Reading a binding site on FliJ, one mutation at a time

A tryptophan stands out on the surface of FliJ, a protein of the bacterial flagellar export machinery: a broad aromatic side chain on a helix, with an arginine and a glutamine close by. Around it the site mixes greasy patches with charged ones, so a binder must satisfy both. The target here is the FliJ protein from Duganella, and the binder is a small protein of three helices.

Every structure and every verdict below is the output of a computer model, not of an experiment, and whether any of these designs really binds is unknown.

Target sequence: MGARQFQYPLQPIAAQRQWALDALLLELNECNQALAQRHSECQAAREQVAQLTAAWREQALRGTALRADQHALWSGYLLDCRQRQANLEQALASLQEARDGLVEQVSVAQRALDAMDKHRVGLQREFVKAGLSAEFKSADDQWGVLQTIRSRDGD

Starting binder sequence: MSQIEQLEKIVKAFKKDISEEAVKIVEEALKDVKEAEEKGASKQEIRKMSNALTNLMEEFLYKATQKNQ

The predicted pose of the binder on its target:
């Protein structure tokens, strides 16, 4: 009796689910690194727009008139910088959405592994109970008396 | 190292543990995942298909273990 070991019949599936979770965690880490980079780009774009806006205010306060073509060039450049800032902020928001999706997928994958672990533990308990029951049967000549004193559930 | 290569290895390992009908279903699903990757499906789409295949394999293995108990 004594040397047999429990073998979880779904171990290969549990291994696959663990591999899938590890892949999700790696992707989440890459996403967090991309988020940090995009955050830095957004900050720089905000600072650039703020600096150009301040320079335009300084120009207006000094009272120096710009030619119409010079004003159009500055106006167009500021508009382009604001558009680039808006595009970067939208890309940041999209990346944050993707991160939230990965976090949810990690949560689902972890719950699937937890459910499999509960199943494995339950089967292991039945394996131990079956081993103990077999030892009692072989050690006792009066099985009917043992059944009367102790109930045993199969599961 | 790819997820699809890992799934191929797992399907091959399980063929002896499930019915011939289940093997056909699992192999067809694996083929669908491979075709989707070749057609340029997104990483998220491939992940969803791979999860569905893993769930299907788990279901067939549950049935196989219950028949043998």
């Amino acid at each position: 009796m004594g040397a047999r070991q429990f073998q979880y019949p779904l171990q290969p599936i549990a291994a696959q689910r663990q591999w899938a979770l590890d892949a999700l965690l790696l992707e989440l880490n890459e996403c967090n690194q991309a988020l940090a980079q995009r955050h830095s780009e957004c900050q720089a774009a905000r600072e650039q727009v703020a600096q150009l806006t301040a320079a335009w205010r300084e120009q207006a306060l000094r009272g120096t008139a710009l030619r119409a073509d010079q004003h159009a060039l500055w106006s167009g450049y500021l508009l382009d910088c604001r558009q680039r800032q808006a595009n970067l902020e939208q890309a940041l928001a999209s990346l944050q959405e993707a991160r939230d999706g990965l976090v949810e997928q990690v949560s689902v994958a972890q719950r699937a592994l937890d459910a499999m672990d509960k199943h494995r533990v339950g089967l292991q308990r039945e394996f131990v109970k079956a081993g103990l029951s077999a030892e009692f049967k072989s050690a006792d000549d009066q099985w009917g008396v043992l059944q009367t004193i102790r109930s045993r559930d199969g599961d | 190292m790819s997820q699809i290569e890992q799934l191929e290895k797992i399907v091959k390992a399980f063929k002896k543990d499930i019915s011939e009908e289940a093997v056909k279903i699992v192999e067809e699903a694996l083929k669908d995942v491979k075709e989707a990757e070749e057609k340029g499906a997104s990483k998220q789409e491939i992940r969803k298909m791979s999860n569905a295949l893993t769930n299907l394999m788990e279901e067939f293995l549950y049935k196989a273990t219950q028949k043998n108990q």

This starting binder is the first template. Its helix 1 sets Gln6 against the target's Trp19 and Phe14 against the target's Pro12 and Ile13. Its helix 3 brings Arg47 to the target's Glu27, Leu24 and Gln105, Asn55 and Glu58 to Arg17, and Leu61, Tyr62 and Thr65 to the stretch around Pro9, Leu10 and His119. A candidate replaces the template only if it is predicted to bind better.

Rank the triple candidate with serine in place of Lys43, methionine in place of Gln44 and asparagine in place of Arg47 against the template: which is predicted to bind more strongly? The template is. On helix 3, Arg47 pairs with the target's Glu27, hydrogen-bonds to Gln105 and rests on Leu24, while Lys43 and Gln44 make only marginal contact. The model finds no reliable placement for the candidate. Losing positive charge opposite Glu27 is a likely factor, though three mutations share the blame. The template stays.

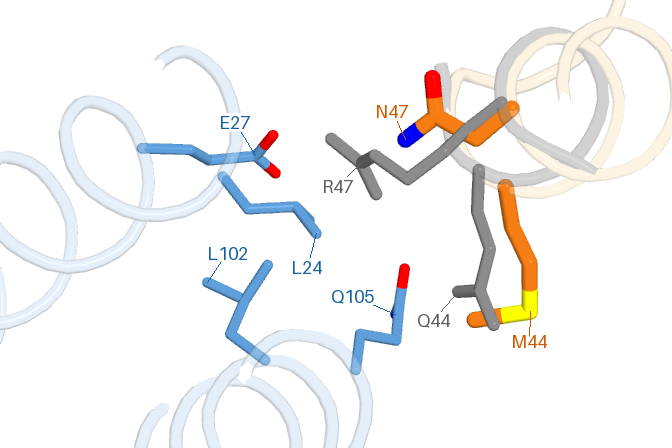
Asparagine in place of Arg47 and methionine in place of Gln44, laid onto the earlier design's pose, near the target's Leu24, Glu27, Leu102 and Gln105; old side chains are gray, new ones orange and target residues blue. Here and below, any dashes link polar atoms that lie close in one sampled model; some don't hold up in repeat predictions, and the text doesn't count them.

Does tyrosine in place of Gln6 improve the binder's affinity for the target? No, affinity is predicted to drop. Gln6, on helix 1, lies against the target's Trp19. With tyrosine there, the model no longer settles on a trustworthy pose, so there are no new contacts to explain the loss. The template keeps Gln6.

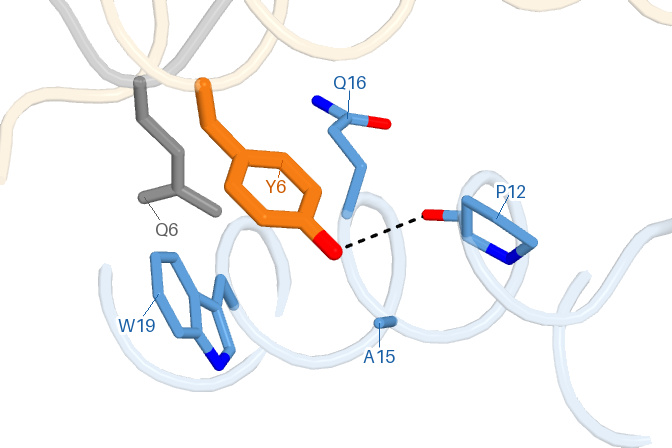
Tyrosine in place of Gln6, with the target's Pro12, Ala15, Gln16 and Trp19.

Is serine in place of Arg47, on its own, bad news for binding? Yes, predicted binding suffers. This candidate isolates the helix 3 arginine that meets the target's Glu27, Leu24 and Gln105, and its pose, too, becomes unreliable. Serine is short and uncharged, so it presumably cannot replace the salt bridge to Glu27. Arg47 stays in the template.

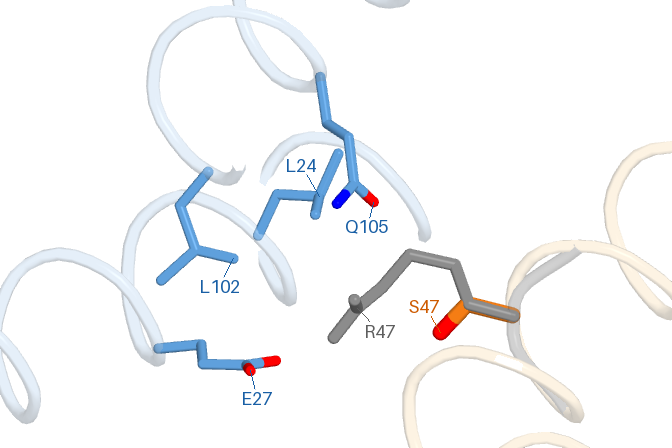
Serine in place of Arg47, laid onto the earlier design's pose, with the target's Leu24, Glu27, Leu102 and Gln105.

Rank aspartate in place of Phe14, arginine in place of Tyr62 and serine in place of Thr65, all together, against the template: which should bind more strongly? The template, by prediction. Phe14 on helix 1 covers the target's Pro12 and Ile13; on helix 3, Tyr62 covers Leu10 and His119, and Thr65 touches Pro9. The candidate has no dependable pose. Putting charges where two aromatic rings meet a largely greasy surface probably hurts, but the three effects cannot be separated. Nothing is carried forward.

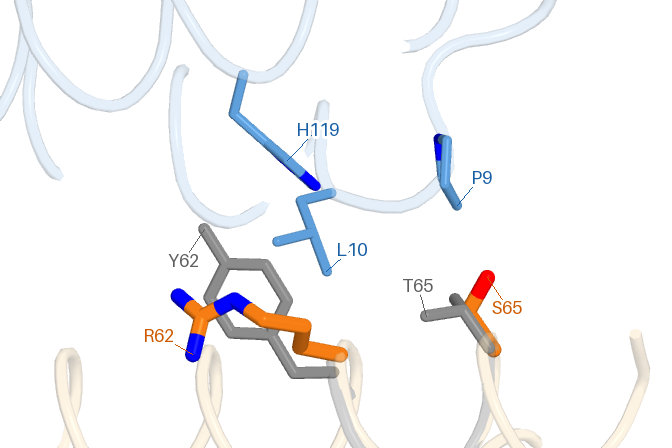
Arginine in place of Tyr62 and serine in place of Thr65, laid onto the earlier design's pose, with the target's Pro9, Leu10 and His119.

Does threonine in place of Ser2 improve affinity? No, predicted affinity holds steady. Residue 2 lies in the loop before helix 1 and has no steady contact with the target before or after. Thr65 loses its touch on the target's Pro9, with no visible cost. A small polar residue replaces another away from the interface, which probably explains the tie. The template is unchanged.

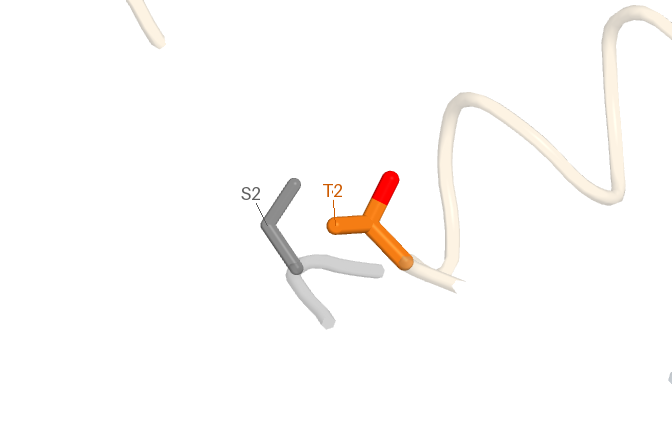
Threonine in place of Ser2, with no target residue close enough to be drawn.

Is valine in place of Ile10 bad news for binding? No, good news: predicted binding rises by a large margin. Ile10, on helix 1, only grazes the target's Pro12 and Gln16, whereas Val10 rests firmly on both. Nearby, Ala13 gains contact with Pro12 as Phe14 loses it. Perhaps the slightly smaller side chain lets the helix sit better here. Val10 enters the template.

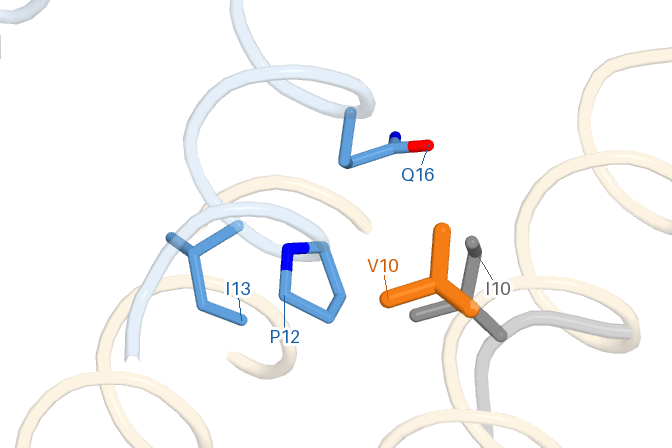
Valine in place of Ile10, with the target's Pro12, Ile13 and Gln16.

Rank glutamine in place of Phe14 against this new template: which is predicted to bind more strongly? The candidate is. Since the last change, Phe14 has had no steady contact with the target. Gln14 rests on Pro12, and its side chain hydrogen-bonds to the target's backbone at Pro9 and Ile13. Val10 also reaches Ile13, while Thr54 lets go of Gln16 and Glu58 trades Ile13 for Met116. A polar side chain can use exposed backbone in a way phenylalanine cannot, a plausible source of the gain. Gln14 joins Val10 in the template.

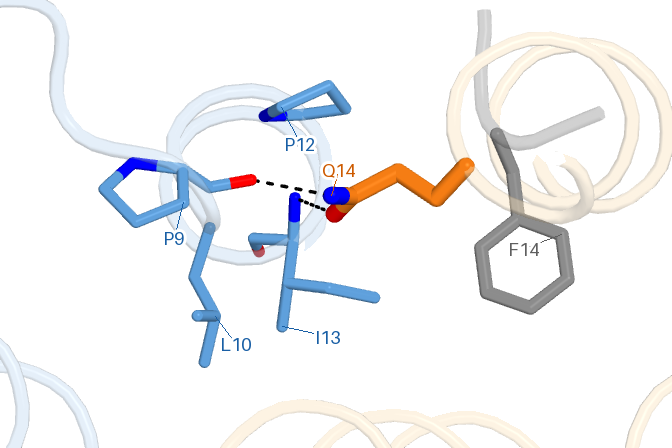
Glutamine in place of Phe14, with the target's Pro9, Leu10, Pro12 and Ile13.

With the template changed, does tyrosine in place of Gln6 now improve affinity? No, affinity is again predicted to drop. Gln6 hydrogen-bonds to the target's Gln16 and packs against Trp19. Tyr6 touches Ala15 and Gln16 but gives up Trp19, and Ala13 loses Pro12. The lost tryptophan contact may be what costs it. Gln6 remains.

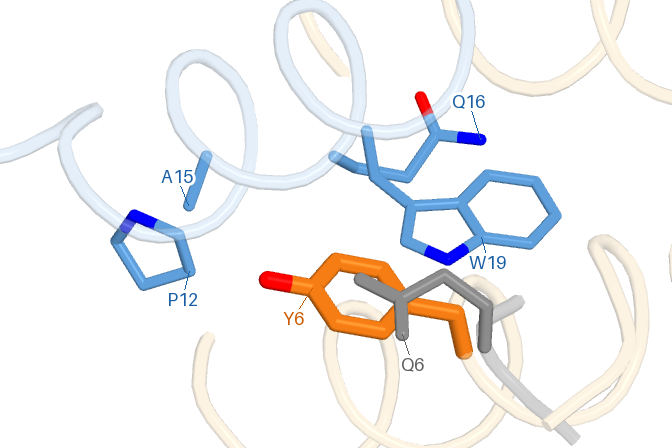
Tyrosine in place of Gln6 in the updated template, with the target's Pro12, Ala15, Gln16 and Trp19.

Is the same tyrosine in place of Gln6 bad news when it comes with valine in place of Thr54 and methionine in place of Thr65? No, good news: predicted binding improves. Tyr6 now touches the target's Trp19 as well as Ala15 and Gln16. On helix 3, Val54 keeps the contact with Arg17 that Thr54 had, and Met65 spans Pro9, His119 and Leu123, where Thr65 reached only Leu123. Methionine's longer, greasy side chain may help, but the gain belongs to the set, since tyrosine alone does worse. All three mutations enter the template.

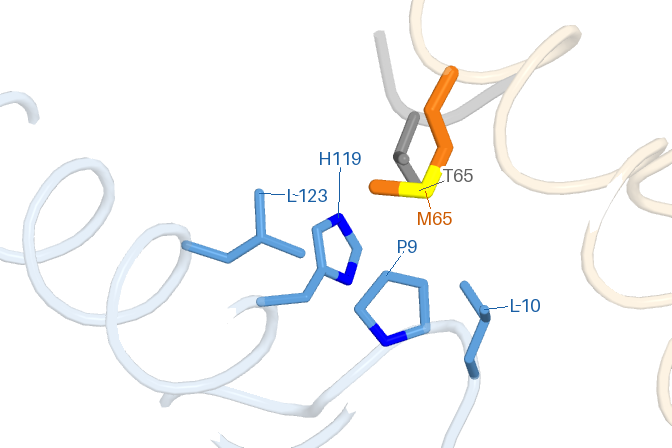
Methionine in place of Thr65, with the target's Pro9, Leu10, His119 and Leu123.

Rank proline in place of Gln3 against the template: which is predicted to bind more strongly? Neither; they look equivalent. Gln3 sits near the start of helix 1, against the target's Trp19, and Pro3 keeps that contact. Both side chains are uncharged, and either seems able to rest on the tryptophan. The template keeps Gln3.

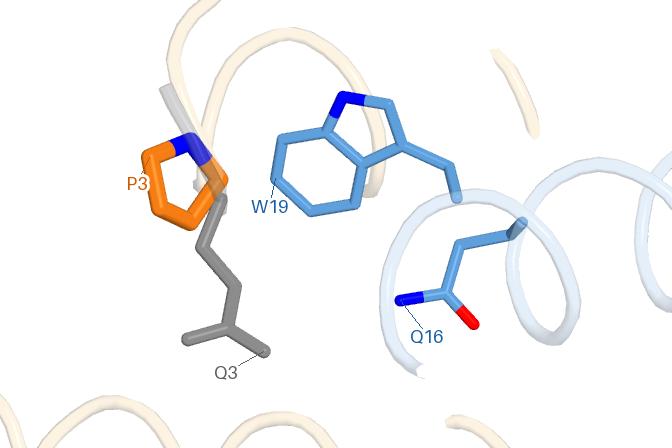
Proline in place of Gln3, with the target's Gln16 and Trp19.

Does lysine in place of Glu58 improve affinity? No, predicted affinity falls sharply. Glu58, on helix 3, forms a salt bridge with the target's Arg17 and packs against Met116. The candidate has no pose to rely on. Lysine sets a positive charge where Arg17 already supplies one, so repulsion is the likely reason. Glu58 stays.

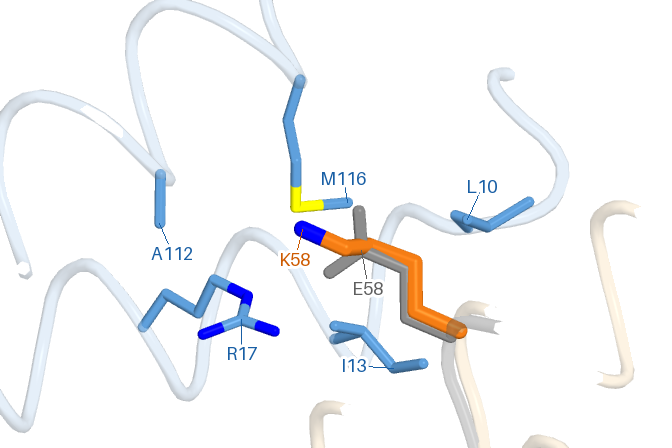
Lysine in place of Glu58, laid onto the earlier design's pose, with the target's Leu10, Ile13, Arg17, Ala112 and Met116.

Is glutamate in place of Asp32 bad news for binding? No, it is neutral news by prediction. Residue 32 is on helix 2 and has no steady contact with the target in either version. The negative charge is kept too, so a tie is unsurprising. Asp32 remains in the template.

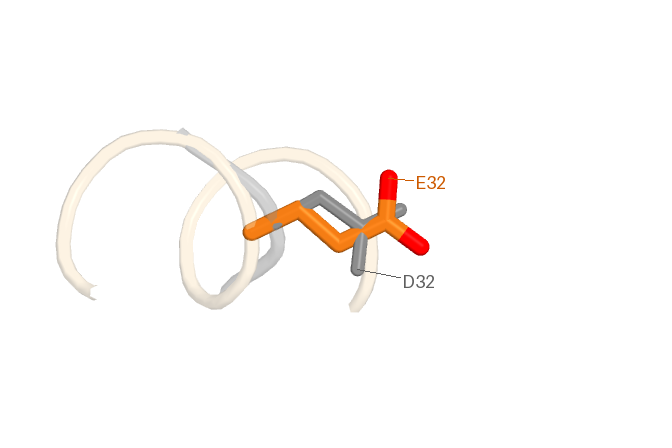
Glutamate in place of Asp32, with no target residue close enough to be drawn.

Rank aspartate in place of Glu21 against the template: which should bind more strongly? Neither; the model sees them as equals. This is the reverse swap, also on helix 2 and also without steady target contact before or after. Again the charge survives and the interface is not involved. Glu21 stays.

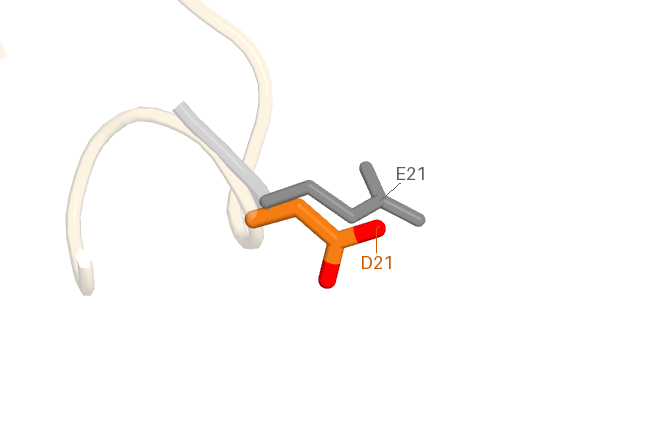
Aspartate in place of Glu21, with no target residue close enough to be drawn.

Does lysine in place of Gln3 improve affinity? No, predicted affinity drops by a large margin. Gln3 packs against the target's Trp19, and with lysine the model loses its confident placement. The added positive charge may be unwelcome at this spot, but lysine can sit well on tryptophan in other proteins, so that reason is tentative. Gln3 is kept.

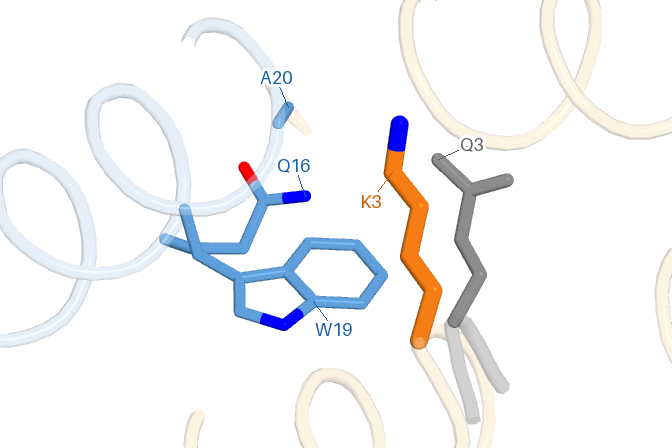
Lysine in place of Gln3, laid onto the earlier design's pose, with the target's Gln16, Trp19 and Ala20.

Is it bad news to combine proline in place of Gln3, phenylalanine in place of Tyr62 and alanine in place of Gln66? No, predicted binding is unchanged. Pro3 still meets the target's Trp19, Phe62 still covers Leu10 and His119, and residue 66, on helix 3, has no steady contact either way. Elsewhere Gln44 gains a hydrogen bond to Gln105, while Val10 loses Ile13 and Glu58 loses Met116. Tyr62's hydroxyl looks dispensable, unless small effects cancel. The template stays as it is.

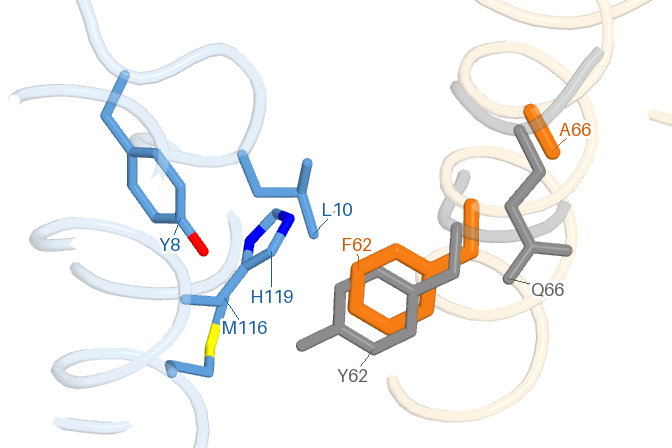
Phenylalanine in place of Tyr62 and alanine in place of Gln66, with the target's Tyr8, Leu10, Met116 and His119.

Rank arginine in place of Tyr6, isoleucine in place of Leu7 and valine in place of Arg47, made together, against the template: which is predicted to bind more strongly? The template, by a wide margin. Arg6 hydrogen-bonds to the target's Gln16 and still touches Trp19, but loses Ala15; Ile7 packs on Gln16, which Leu7 only brushes. Val47, however, keeps none of Arg47's contacts with Leu24, Glu27 and Gln105. Gln3 also leaves Trp19, and Val10 leaves Pro12. The uncharged valine opposite Glu27 is a likely contributor, though its share is unknown. None of the three is adopted.

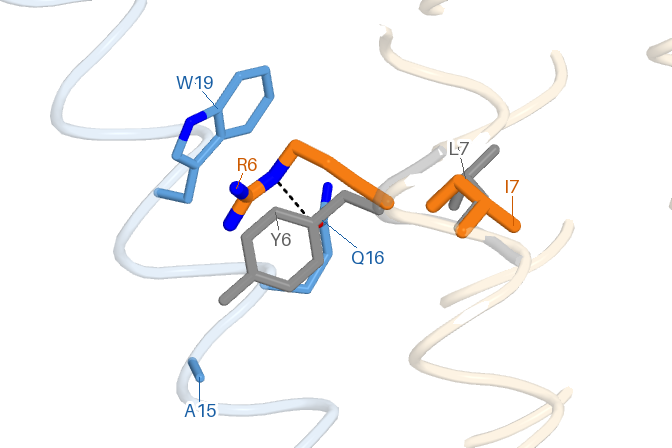
Arginine in place of Tyr6 and isoleucine in place of Leu7, with the target's Ala15, Gln16 and Trp19.

Does alanine in place of Lys39 improve affinity? No, predicted affinity is steady. Lys39 is on helix 2 and has no steady contact with the target, and neither has Ala39. Removing a long charged side chain here appears to cost nothing, presumably because the target is not within its reach. Lys39 stays.

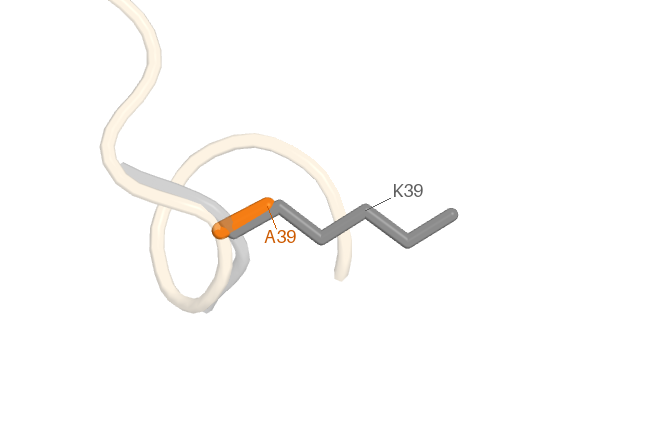
Alanine in place of Lys39, with no target residue close enough to be drawn.

Is the trio of tyrosine in place of Met1, serine in place of Val54 and asparagine in place of Tyr62 bad news? Yes, predicted binding suffers badly. Tyr1, in the opening loop, grazes the target's Trp19 just as Met1 does. Ser54 gains hydrogen bonds to Gln16 and Arg17, but Asn62 barely meets Leu10 and His119. Met65 swaps His119 and Leu123 for Leu10, and Glu58 loses Met116. Losing the aromatic ring at 62 is a reasonable suspect, not a proven one. The template is kept.

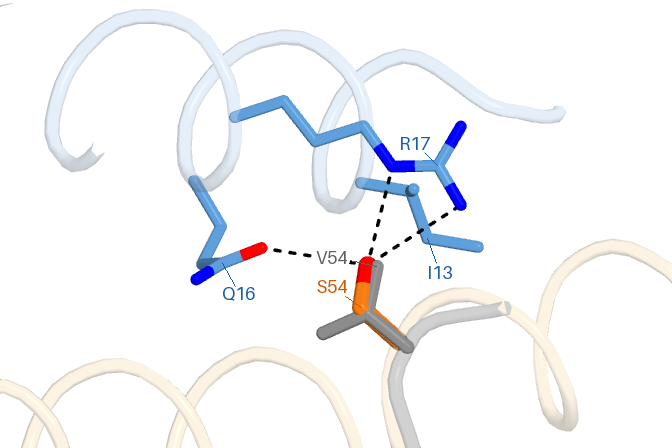
Serine in place of Val54, with the target's Ile13, Gln16 and Arg17.

Rank phenylalanine in place of Tyr6 against the template: which is predicted to bind more strongly? Neither; they look equivalent. Phe6 keeps all of Tyr6's contacts with the target's Ala15, Gln16 and Trp19, and Leu7 and Val54 each add a touch on Gln16. The aromatic ring seems to matter more than the hydroxyl. Tyr6 stays in the template.

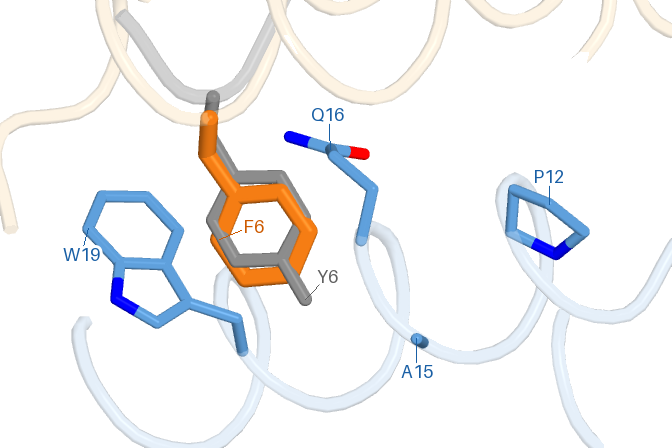
Phenylalanine in place of Tyr6, with the target's Pro12, Ala15, Gln16 and Trp19.

The best design overall is therefore the template carrying Tyr6, Val10, Gln14, Val54 and Met65, predicted to bind far better than the starting binder.

Final binder sequence: MSQIEYLEKVVKAQKKDISEEAVKIVEEALKDVKEAEEKGASKQEIRKMSNALVNLMEEFLYKAMQKNQ

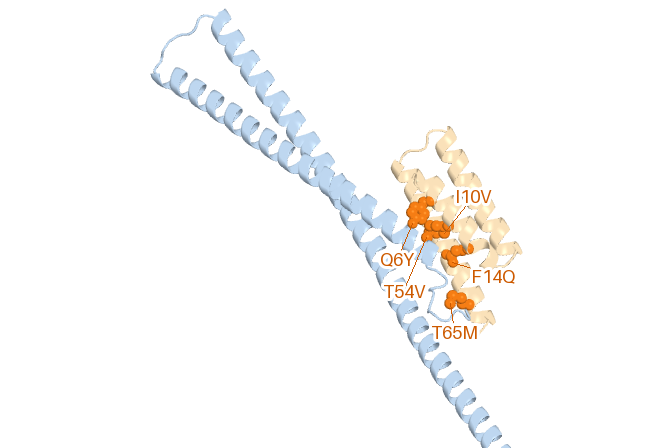
The whole final complex, target in pale blue and binder in pale orange, with the side chains that differ from the start as orange spheres.

What does this target want from a binder? The predictions favor two helices sharing the work. On helix 1, position 3 does well with an uncharged side chain against the target's Trp19, and lysine is best avoided. Position 6 accepts either aromatic ring, tyrosine or phenylalanine, but the tyrosine helps only alongside Val54 and Met65. Position 10 favors valine over isoleucine against Pro12 and Gln16, and position 14 favors glutamine, which can reach the target's backbone.

On helix 3, charge has to match. Position 47 wants arginine facing Glu27; serine alone is predicted to weaken binding, and asparagine and valine both appear in weaker combinations. Position 58 wants a negative charge facing Arg17, never a positive one. Position 62 seems to want an aromatic ring, and position 65 a long greasy side chain, though both were tested only in combinations. On helix 2, the swaps at 21, 32 and 39 change nothing in the predictions, so effort is better spent on the two helices that meet the target.